The target is NHP2-like protein 1: MTEADVNPKAYPLADAQLTKTLLDLVQQSCNYKQLRKGANEATKTLNRGISEFIVMAADAEPLEIILHLPLLCEDKNVPYVFVRSKQALGRACGVSRPVIACSVTIKEGSQLKPQIQSVQQSIERLLV

The starting binder is an antibody Fv: VH: QVQLVQSGAEVKKPGSSVKVSCKASGYTGKVGTMEWVRQAPGQGLEWMGIILFVNDITLYNQRFKGRVTITADESTSTAYMELSSLRSEDTAVYYCARGLDRKRSFFELWGQGTLVTVSS VL: DIVMTQTPLSLSVTPGQPASISCRSSQSLVEDYGKTYLHWYLQKPGQSPQLLIYEASNRASGVPDRFSGSGSGTDFTLKISRVEAEDVGVYYCMQNLLVPRTFGQGTKLEIK

Numbering runs sequentially along each chain. The site centers on a target helix that presents hydrophobic Pro70 and Leu71, followed by acidic Glu74 and Asp75. The antibody's CDR-H2 loop covers the hydrophobic patch and reaches target Lys9 and Tyr11, while CDR-H3 and CDR-L3 meet the acids. CDR-L1 lies against target Arg48, Gly49 and Ile50. All structures and binding effects here are computed, and none has been tested experimentally.

## Round 1: heavy-chain Val54

The change is arginine in place of heavy-chain Val54, which rests against target Tyr11. Relative to the starting design, the predicted interaction is stronger, and this variant becomes the parent, the design on which further changes are made.

Arginine keeps the same contact, while light-chain Glu31 loses touch with target Arg48. The contacts do not explain the gain, though a positive charge may suit the nearby target Glu74.

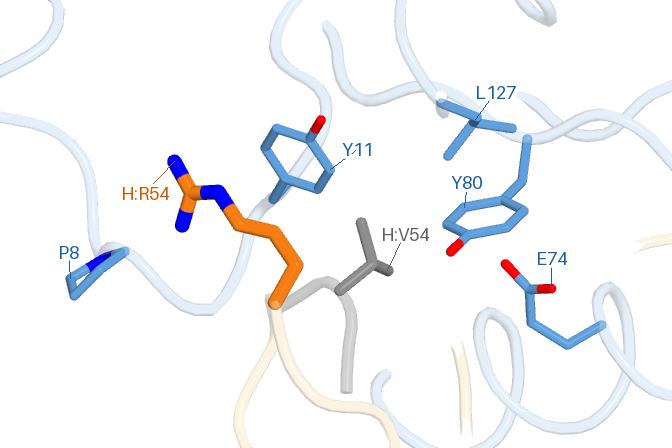
Arginine (orange) in place of heavy-chain Val54 (gray), with target residues including Tyr11 and Glu74 in blue. Here and below, any dashes link polar atoms that lie close in one sampled model; the description keeps to bonds found in a majority of the models.

## Round 2: heavy-chain Leu52

Asparagine goes in place of heavy-chain Leu52, which nestles against target Pro70, Leu71 and Glu74. The target is predicted to find this variant a far looser partner, so the parent stays.

The variant cannot be placed reliably on the target, leaving its contacts unknown. A polar amide is probably a poor substitute for leucine on this largely hydrophobic surface.

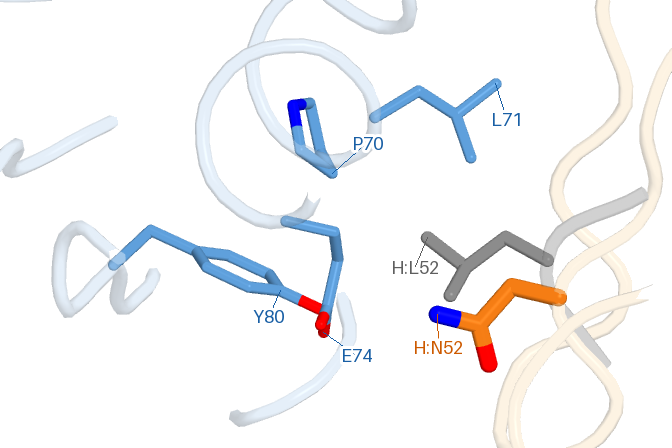
Asparagine in place of heavy-chain Leu52, with target Pro70, Leu71 and Glu74.

## Round 3: heavy-chain Leu52 and light-chain Leu97

This round combines serine in place of heavy-chain Leu52, on that same patch, with tryptophan in place of light-chain Leu97, whose backbone hydrogen-bonds to target Lys76. Predicted affinity declines from the parent, and neither change is kept.

Tryptophan retains the backbone bond, lies against target Asn47, Arg48 and Lys76, and hydrogen-bonds to the Asn47 backbone. Serine only grazes target Leu71, and some contacts elsewhere disappear. Uncovering the patch may outweigh the added contacts, but the two effects cannot be separated.

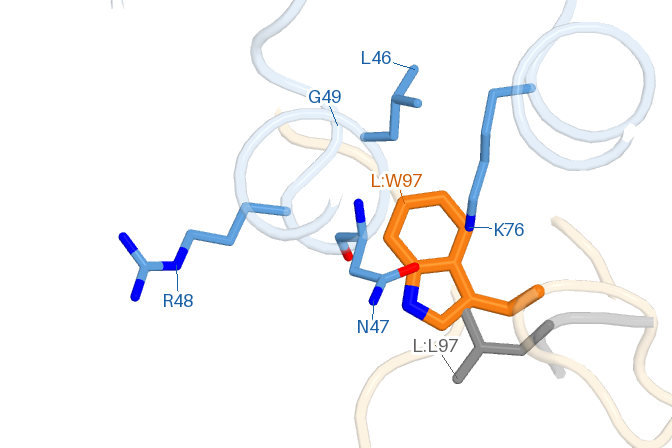
Tryptophan in place of light-chain Leu97, with target Asn47, Arg48 and Lys76.

## Round 4: light-chain Tyr33

Arginine goes in place of light-chain Tyr33, which leans on target Ile50 and Ile106. With this change, modeled binding improves, and the variant becomes the parent.

Arginine touches only target Ile106, so added packing is not the explanation. Attraction to nearby target Glu108 is plausible, although no salt bridge appears.

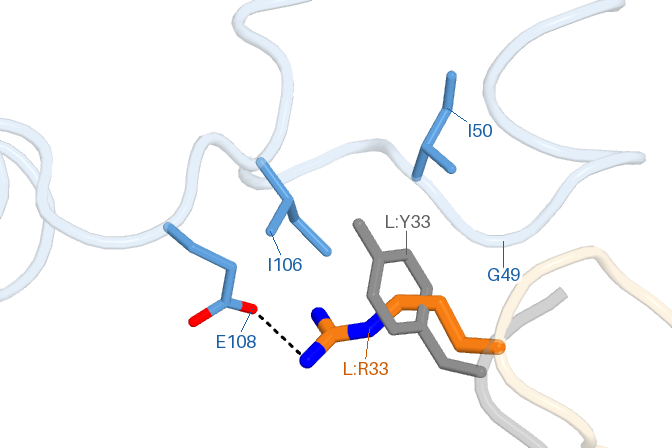
Arginine in place of light-chain Tyr33, with target Ile50, Ile106 and Glu108.

## Round 5: light-chain Asp32

Leucine goes in place of light-chain Asp32, which touches target Ile50 and holds target Arg48 through packing, a salt bridge and a hydrogen bond between backbones. Once the change is made, the predicted interaction is about as strong as before, and the parent stays.

Leucine loses the salt bridge and the Ile50 contact but keeps the backbone bond and packing with Arg48. This suggests that the charge pair contributes little, as is common where water competes for both partners.

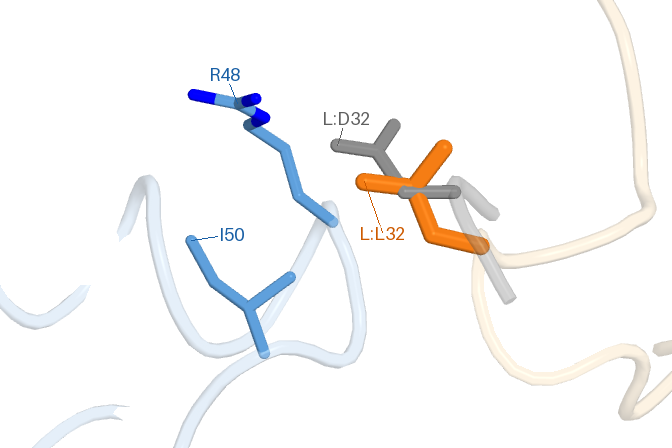
Leucine in place of light-chain Asp32, with target Arg48 and Ile50.

## Round 6: heavy-chain Arg54

The change is leucine in place of heavy-chain Arg54, which sits against target Tyr11. Relative to the parent, it makes the computed interaction weaker, so arginine stays.

Leucine still meets Tyr11, but heavy-chain Asn55 and Asp56 lose their polar links to target Lys9. Arginine may help through its charge or by supporting the shape of the loop.

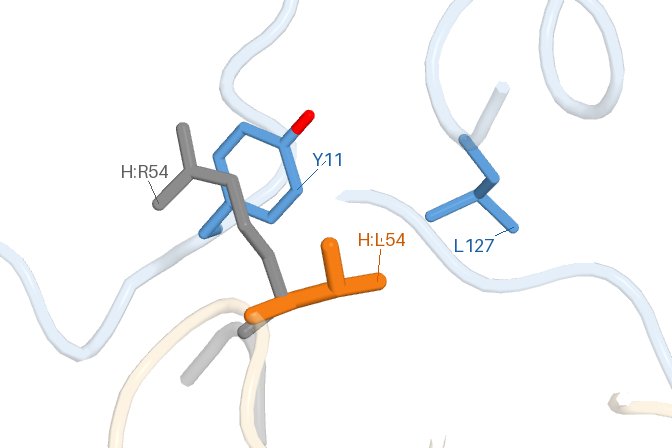
Leucine in place of heavy-chain Arg54, with target Tyr11 and Leu127.

## Round 7: heavy-chain Asp56 and Thr58

Alanine goes in place of heavy-chain Asp56, which makes a salt bridge and a backbone hydrogen bond to target Lys9, and tryptophan in place of heavy-chain Thr58, which skims target Leu71. The target is expected to find this a looser partner, and both changes are dropped.

Alanine hardly reaches Lys9, and tryptophan gains no hold on Leu71. Heavy-chain Leu52 also loses Leu71, though other heavy-chain residues gain contacts with target Lys9 and Glu124. Either the lost polar links or the added bulk could be responsible.

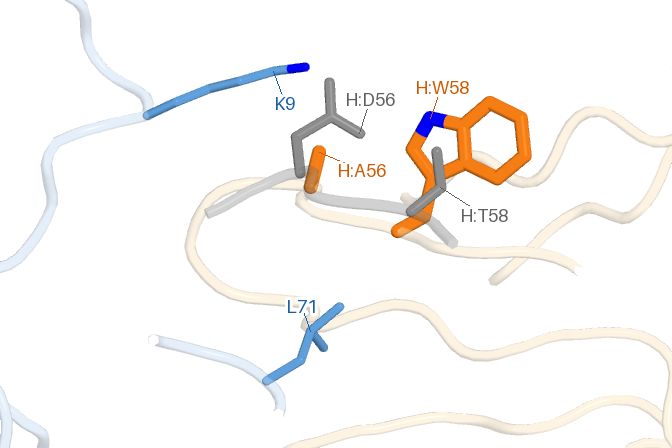
Alanine and tryptophan in place of heavy-chain Asp56 and Thr58, with target Lys9 and Leu71.

## Round 8: heavy-chain Asn55 and Arg102

Serine goes in place of heavy-chain Asn55, and tyrosine in place of heavy-chain Arg102. The asparagine touches target Tyr11 and hydrogen-bonds to the backbone of Lys9 and Tyr11; the arginine forms salt bridges with target Glu74 and Glu124 and touches Leu127. Predicted affinity falls below that of the parent, which is retained.

Serine keeps only the Tyr11 packing, and tyrosine merely brushes Glu74. Both changes remove polar interactions, so either may contribute.

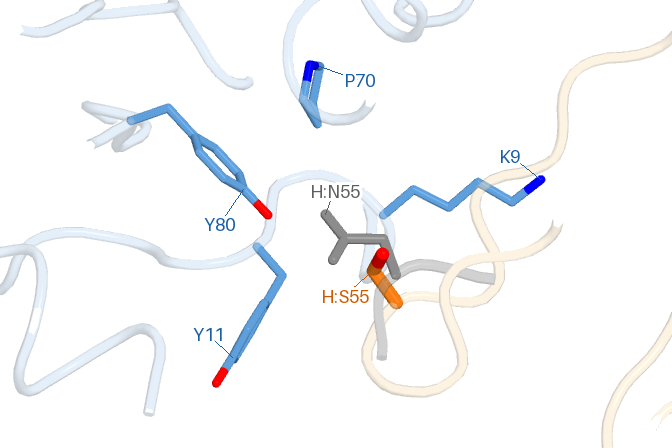
Serine in place of heavy-chain Asn55, with target Lys9 and Tyr11.

## Round 9: heavy-chain Leu59

Lysine goes in place of heavy-chain Leu59, another neighbor of target Leu71. With this change, predicted binding holds about steady, and the parent stays.

Lysine still touches Leu71, probably using the hydrocarbon part of its side chain. The salt bridge from heavy-chain Asp56 to target Lys9 disappears without evident cost.

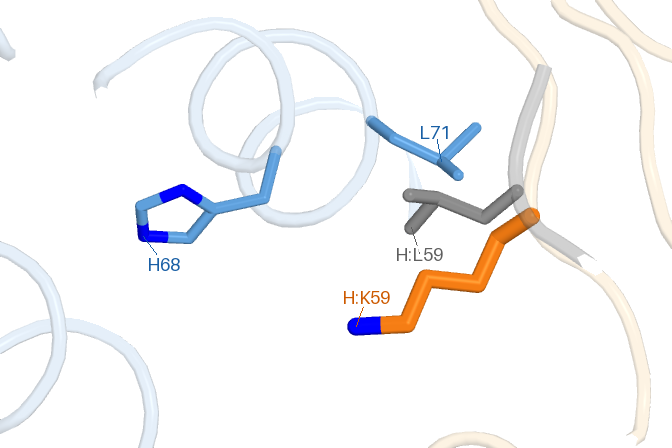
Lysine in place of heavy-chain Leu59, with target His68 and Leu71.

## Round 10: heavy-chain Arg54

Isoleucine goes in place of heavy-chain Arg54, beside target Tyr11. Once this change is made, the modeled interaction is undermined, and arginine is retained.

Isoleucine touches target Tyr11 and Leu127, and contacts form elsewhere with target Asp75 and Gly49, but heavy-chain Asp56 loses its bonds to target Lys9. Valine, leucine and isoleucine all trail arginine, suggesting that hydrophobic packing alone is not the best use of this position.

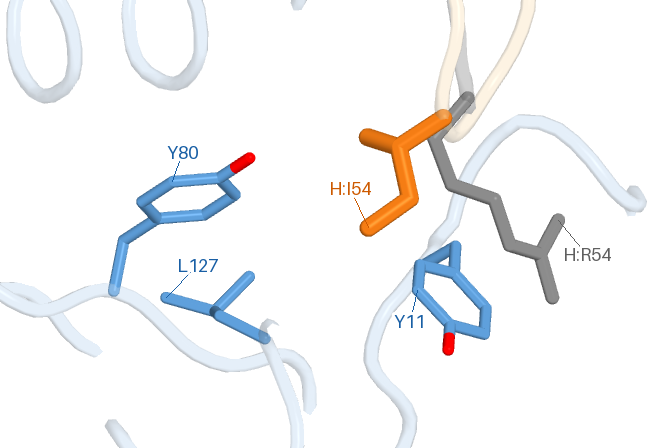
Isoleucine in place of heavy-chain Arg54, with target Tyr11, Tyr80 and Leu127.

## Round 11: light-chain Arg101

The change is tyrosine in place of light-chain Arg101, the salt-bridge partner of target Asp75. Relative to the parent, the predicted interaction is weaker, so the change is dropped.

Tyrosine lies against Asp75 and hydrogen-bonds to it. A neutral hydroxyl apparently cannot make up for a positive charge facing this carboxylate.

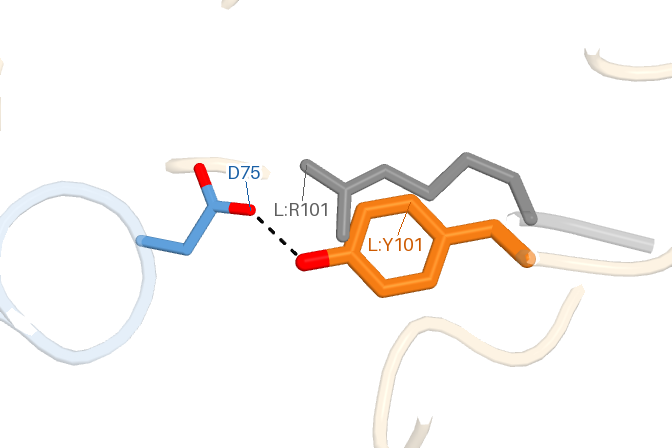
Tyrosine in place of light-chain Arg101, with target Asp75.

## Round 12: heavy-chain Leu59

Arginine goes in place of heavy-chain Leu59, which contacts target Leu71. The target is predicted to find this an essentially unchanged partner, and the parent stays.

Arginine touches target His68 as well as Leu71, while links elsewhere to target Lys9 and Lys76 are lost. Together with the lysine variant, this suggests that the position accepts various side chains with a hydrocarbon stretch.

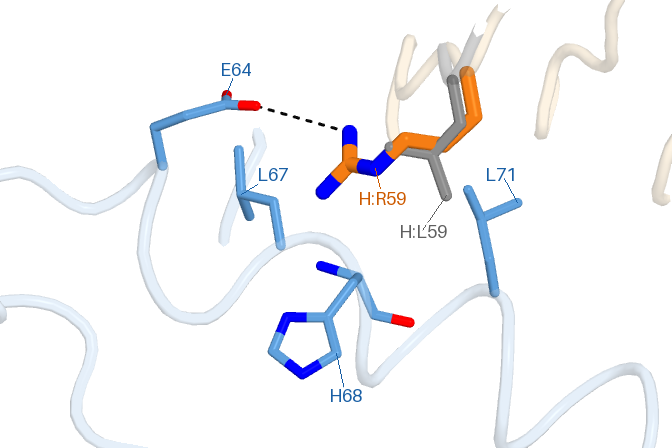
Arginine in place of heavy-chain Leu59, with target His68 and Leu71.

## Round 13: light-chain Arg33

Serine goes in place of light-chain Arg33, which rests on target Ile106. Computed affinity declines from the parent, so arginine remains.

Serine makes no lasting contact with the target, and heavy-chain Asp56 again loses its salt bridge. Serine is probably too short to reach Ile106 and, like the earlier tyrosine, offers no positive charge.

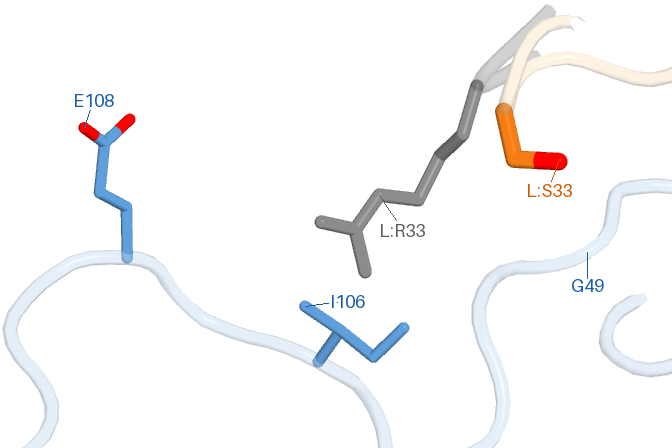
Serine in place of light-chain Arg33, with target Gly49, Ile106 and Glu108.

## Round 14: heavy-chain Arg54 and Arg102

Isoleucine in place of heavy-chain Arg54, next to target Tyr11, is paired with lysine in place of heavy-chain Arg102, which bridges target Glu74 and Glu124. With these changes, predicted binding weakens, and neither is kept.

Isoleucine again touches target Tyr11 and Leu127, while lysine only grazes Glu74 and Leu127. Lysine may lack the reach and broad charged tip needed to span the acids. Its own cost is uncertain, however, because the isoleucine is already unfavorable alone.

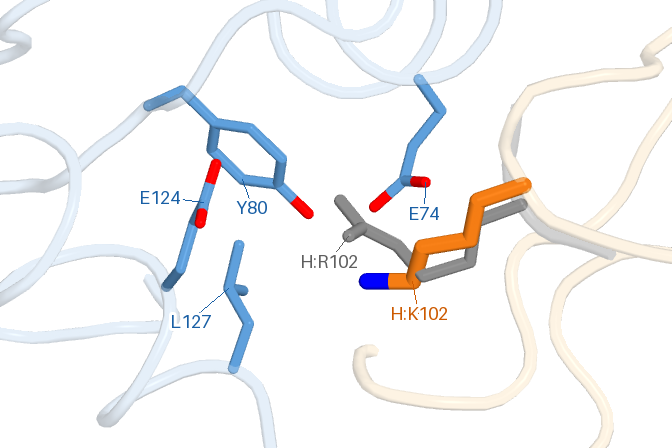
Lysine in place of heavy-chain Arg102, with target Glu74, Glu124 and Leu127.

## Round 15: light-chain Glu31

Aspartate goes in place of light-chain Glu31, which touches target Gly49. Once the change is made, the predicted interaction is strengthened, and this variant becomes the parent.

Aspartate sits against both target Arg48 and Gly49. Since the charge is unchanged, the shorter side chain probably fits this turn better.

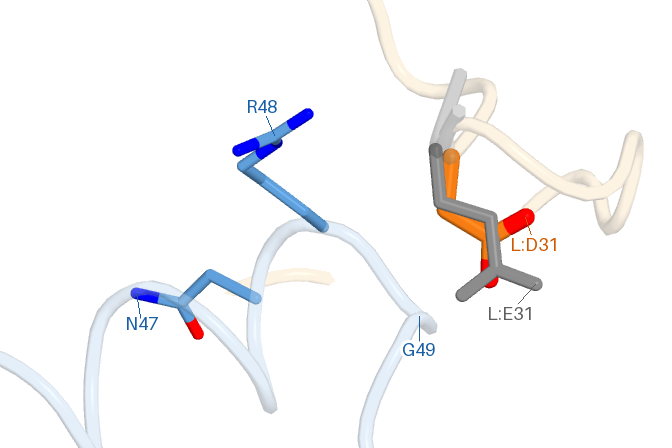
Aspartate in place of light-chain Glu31, with target Asn47, Arg48 and Gly49.

## Round 16: heavy-chain Ile50

The change is leucine in place of heavy-chain Ile50, which presses on target Leu71. Relative to the parent, it makes the modeled interaction weaker, so isoleucine stays.

Leucine still touches Leu71, but heavy-chain Leu52 and Ile57 no longer do. Moving the side-chain branch seems to unsettle the cluster, despite added packing between heavy-chain Arg102 and target Glu74.

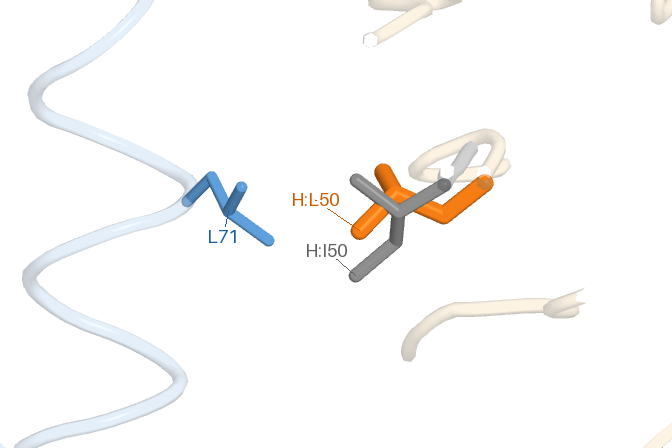
Leucine in place of heavy-chain Ile50, with target Leu71.

## Round 17: heavy-chain Ser105 and light-chain Val99

Proline goes in place of heavy-chain Ser105, which hydrogen-bonds to target Asp75, and isoleucine in place of light-chain Val99, which skims the same residue. The target is predicted to find this a tighter partner, and both changes are carried forward.

Proline only brushes Asp75, and isoleucine scarcely meets target Leu72. Heavy-chain Arg102 gains packing with target Glu74 and Asn77 and a hydrogen bond to Asn77, while heavy-chain Lys103 leaves Asn77 and light-chain Tyr37 leaves target Lys76. A reshaped CDR-H3 may explain the gain, but neither change can be credited alone.

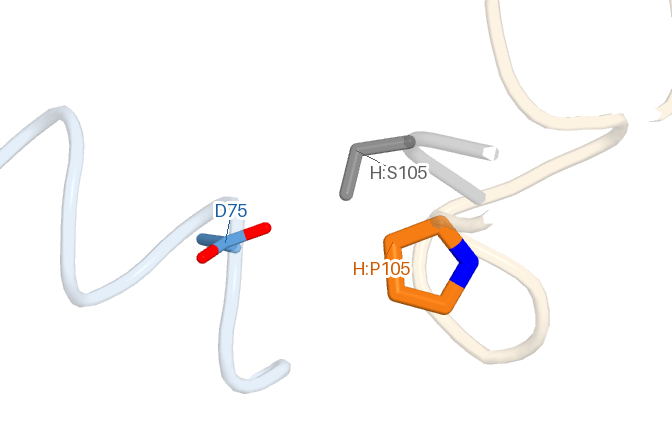
Proline in place of heavy-chain Ser105, with target Asp75.

## The resulting design

The best design overall comes from round 17: VH: QVQLVQSGAEVKKPGSSVKVSCKASGYTGKVGTMEWVRQAPGQGLEWMGIILFRNDITLYNQRFKGRVTITADESTSTAYMELSSLRSEDTAVYYCARGLDRKRPFFELWGQGTLVTVSS VL: DIVMTQTPLSLSVTPGQPASISCRSSQSLVDDRGKTYLHWYLQKPGQSPQLLIYEASNRASGVPDRFSGSGSGTDFTLKISRVEAEDVGVYYCMQNLLIPRTFGQGTKLEIK

It carries heavy-chain Arg54 and Pro105 with light-chain Asp31, Arg33 and Ile99. Its predicted binding is far better than that of the starting design, and its interface is modeled with confidence.

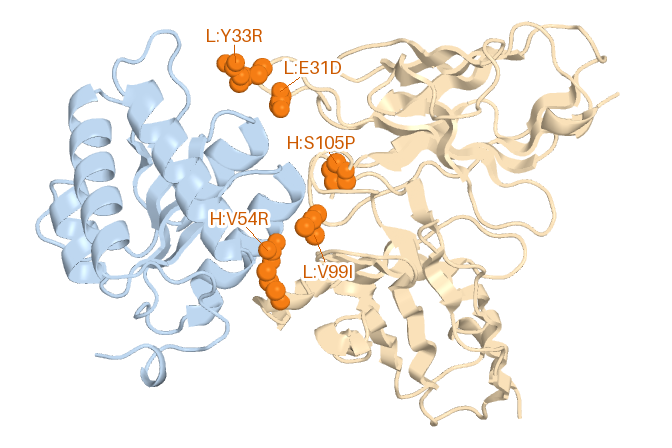
The final complex, with the target pale blue, the binder pale orange and side chains that differ from the start as orange spheres.

## What this target wants

The predictions favor a closely fitted hydrophobic cluster over target Pro70 and Leu71, built from heavy-chain Ile50, Leu52 and Ile57. Beside it, they favor arginines facing the target's acids: light-chain Arg101 at Asp75 and probably heavy-chain Arg102 at Glu74 and Glu124. Heavy-chain Asn55 and Asp56 supply polar links to the target's Lys9 loop. Support for these two residues and Arg102 comes only from paired changes, as it does for heavy-chain Pro105 and light-chain Ile99.

Around this core, the predictions prefer arginine at heavy-chain 54 and light-chain 33, and aspartate over glutamate at light-chain 31. Heavy-chain 59 tolerates lysine or arginine, and light-chain 32 tolerates leucine. They argue against small polar residues at heavy-chain 52, leucine at heavy-chain 50, aliphatic residues at heavy-chain 54, serine at light-chain 33, and tyrosine at light-chain 101.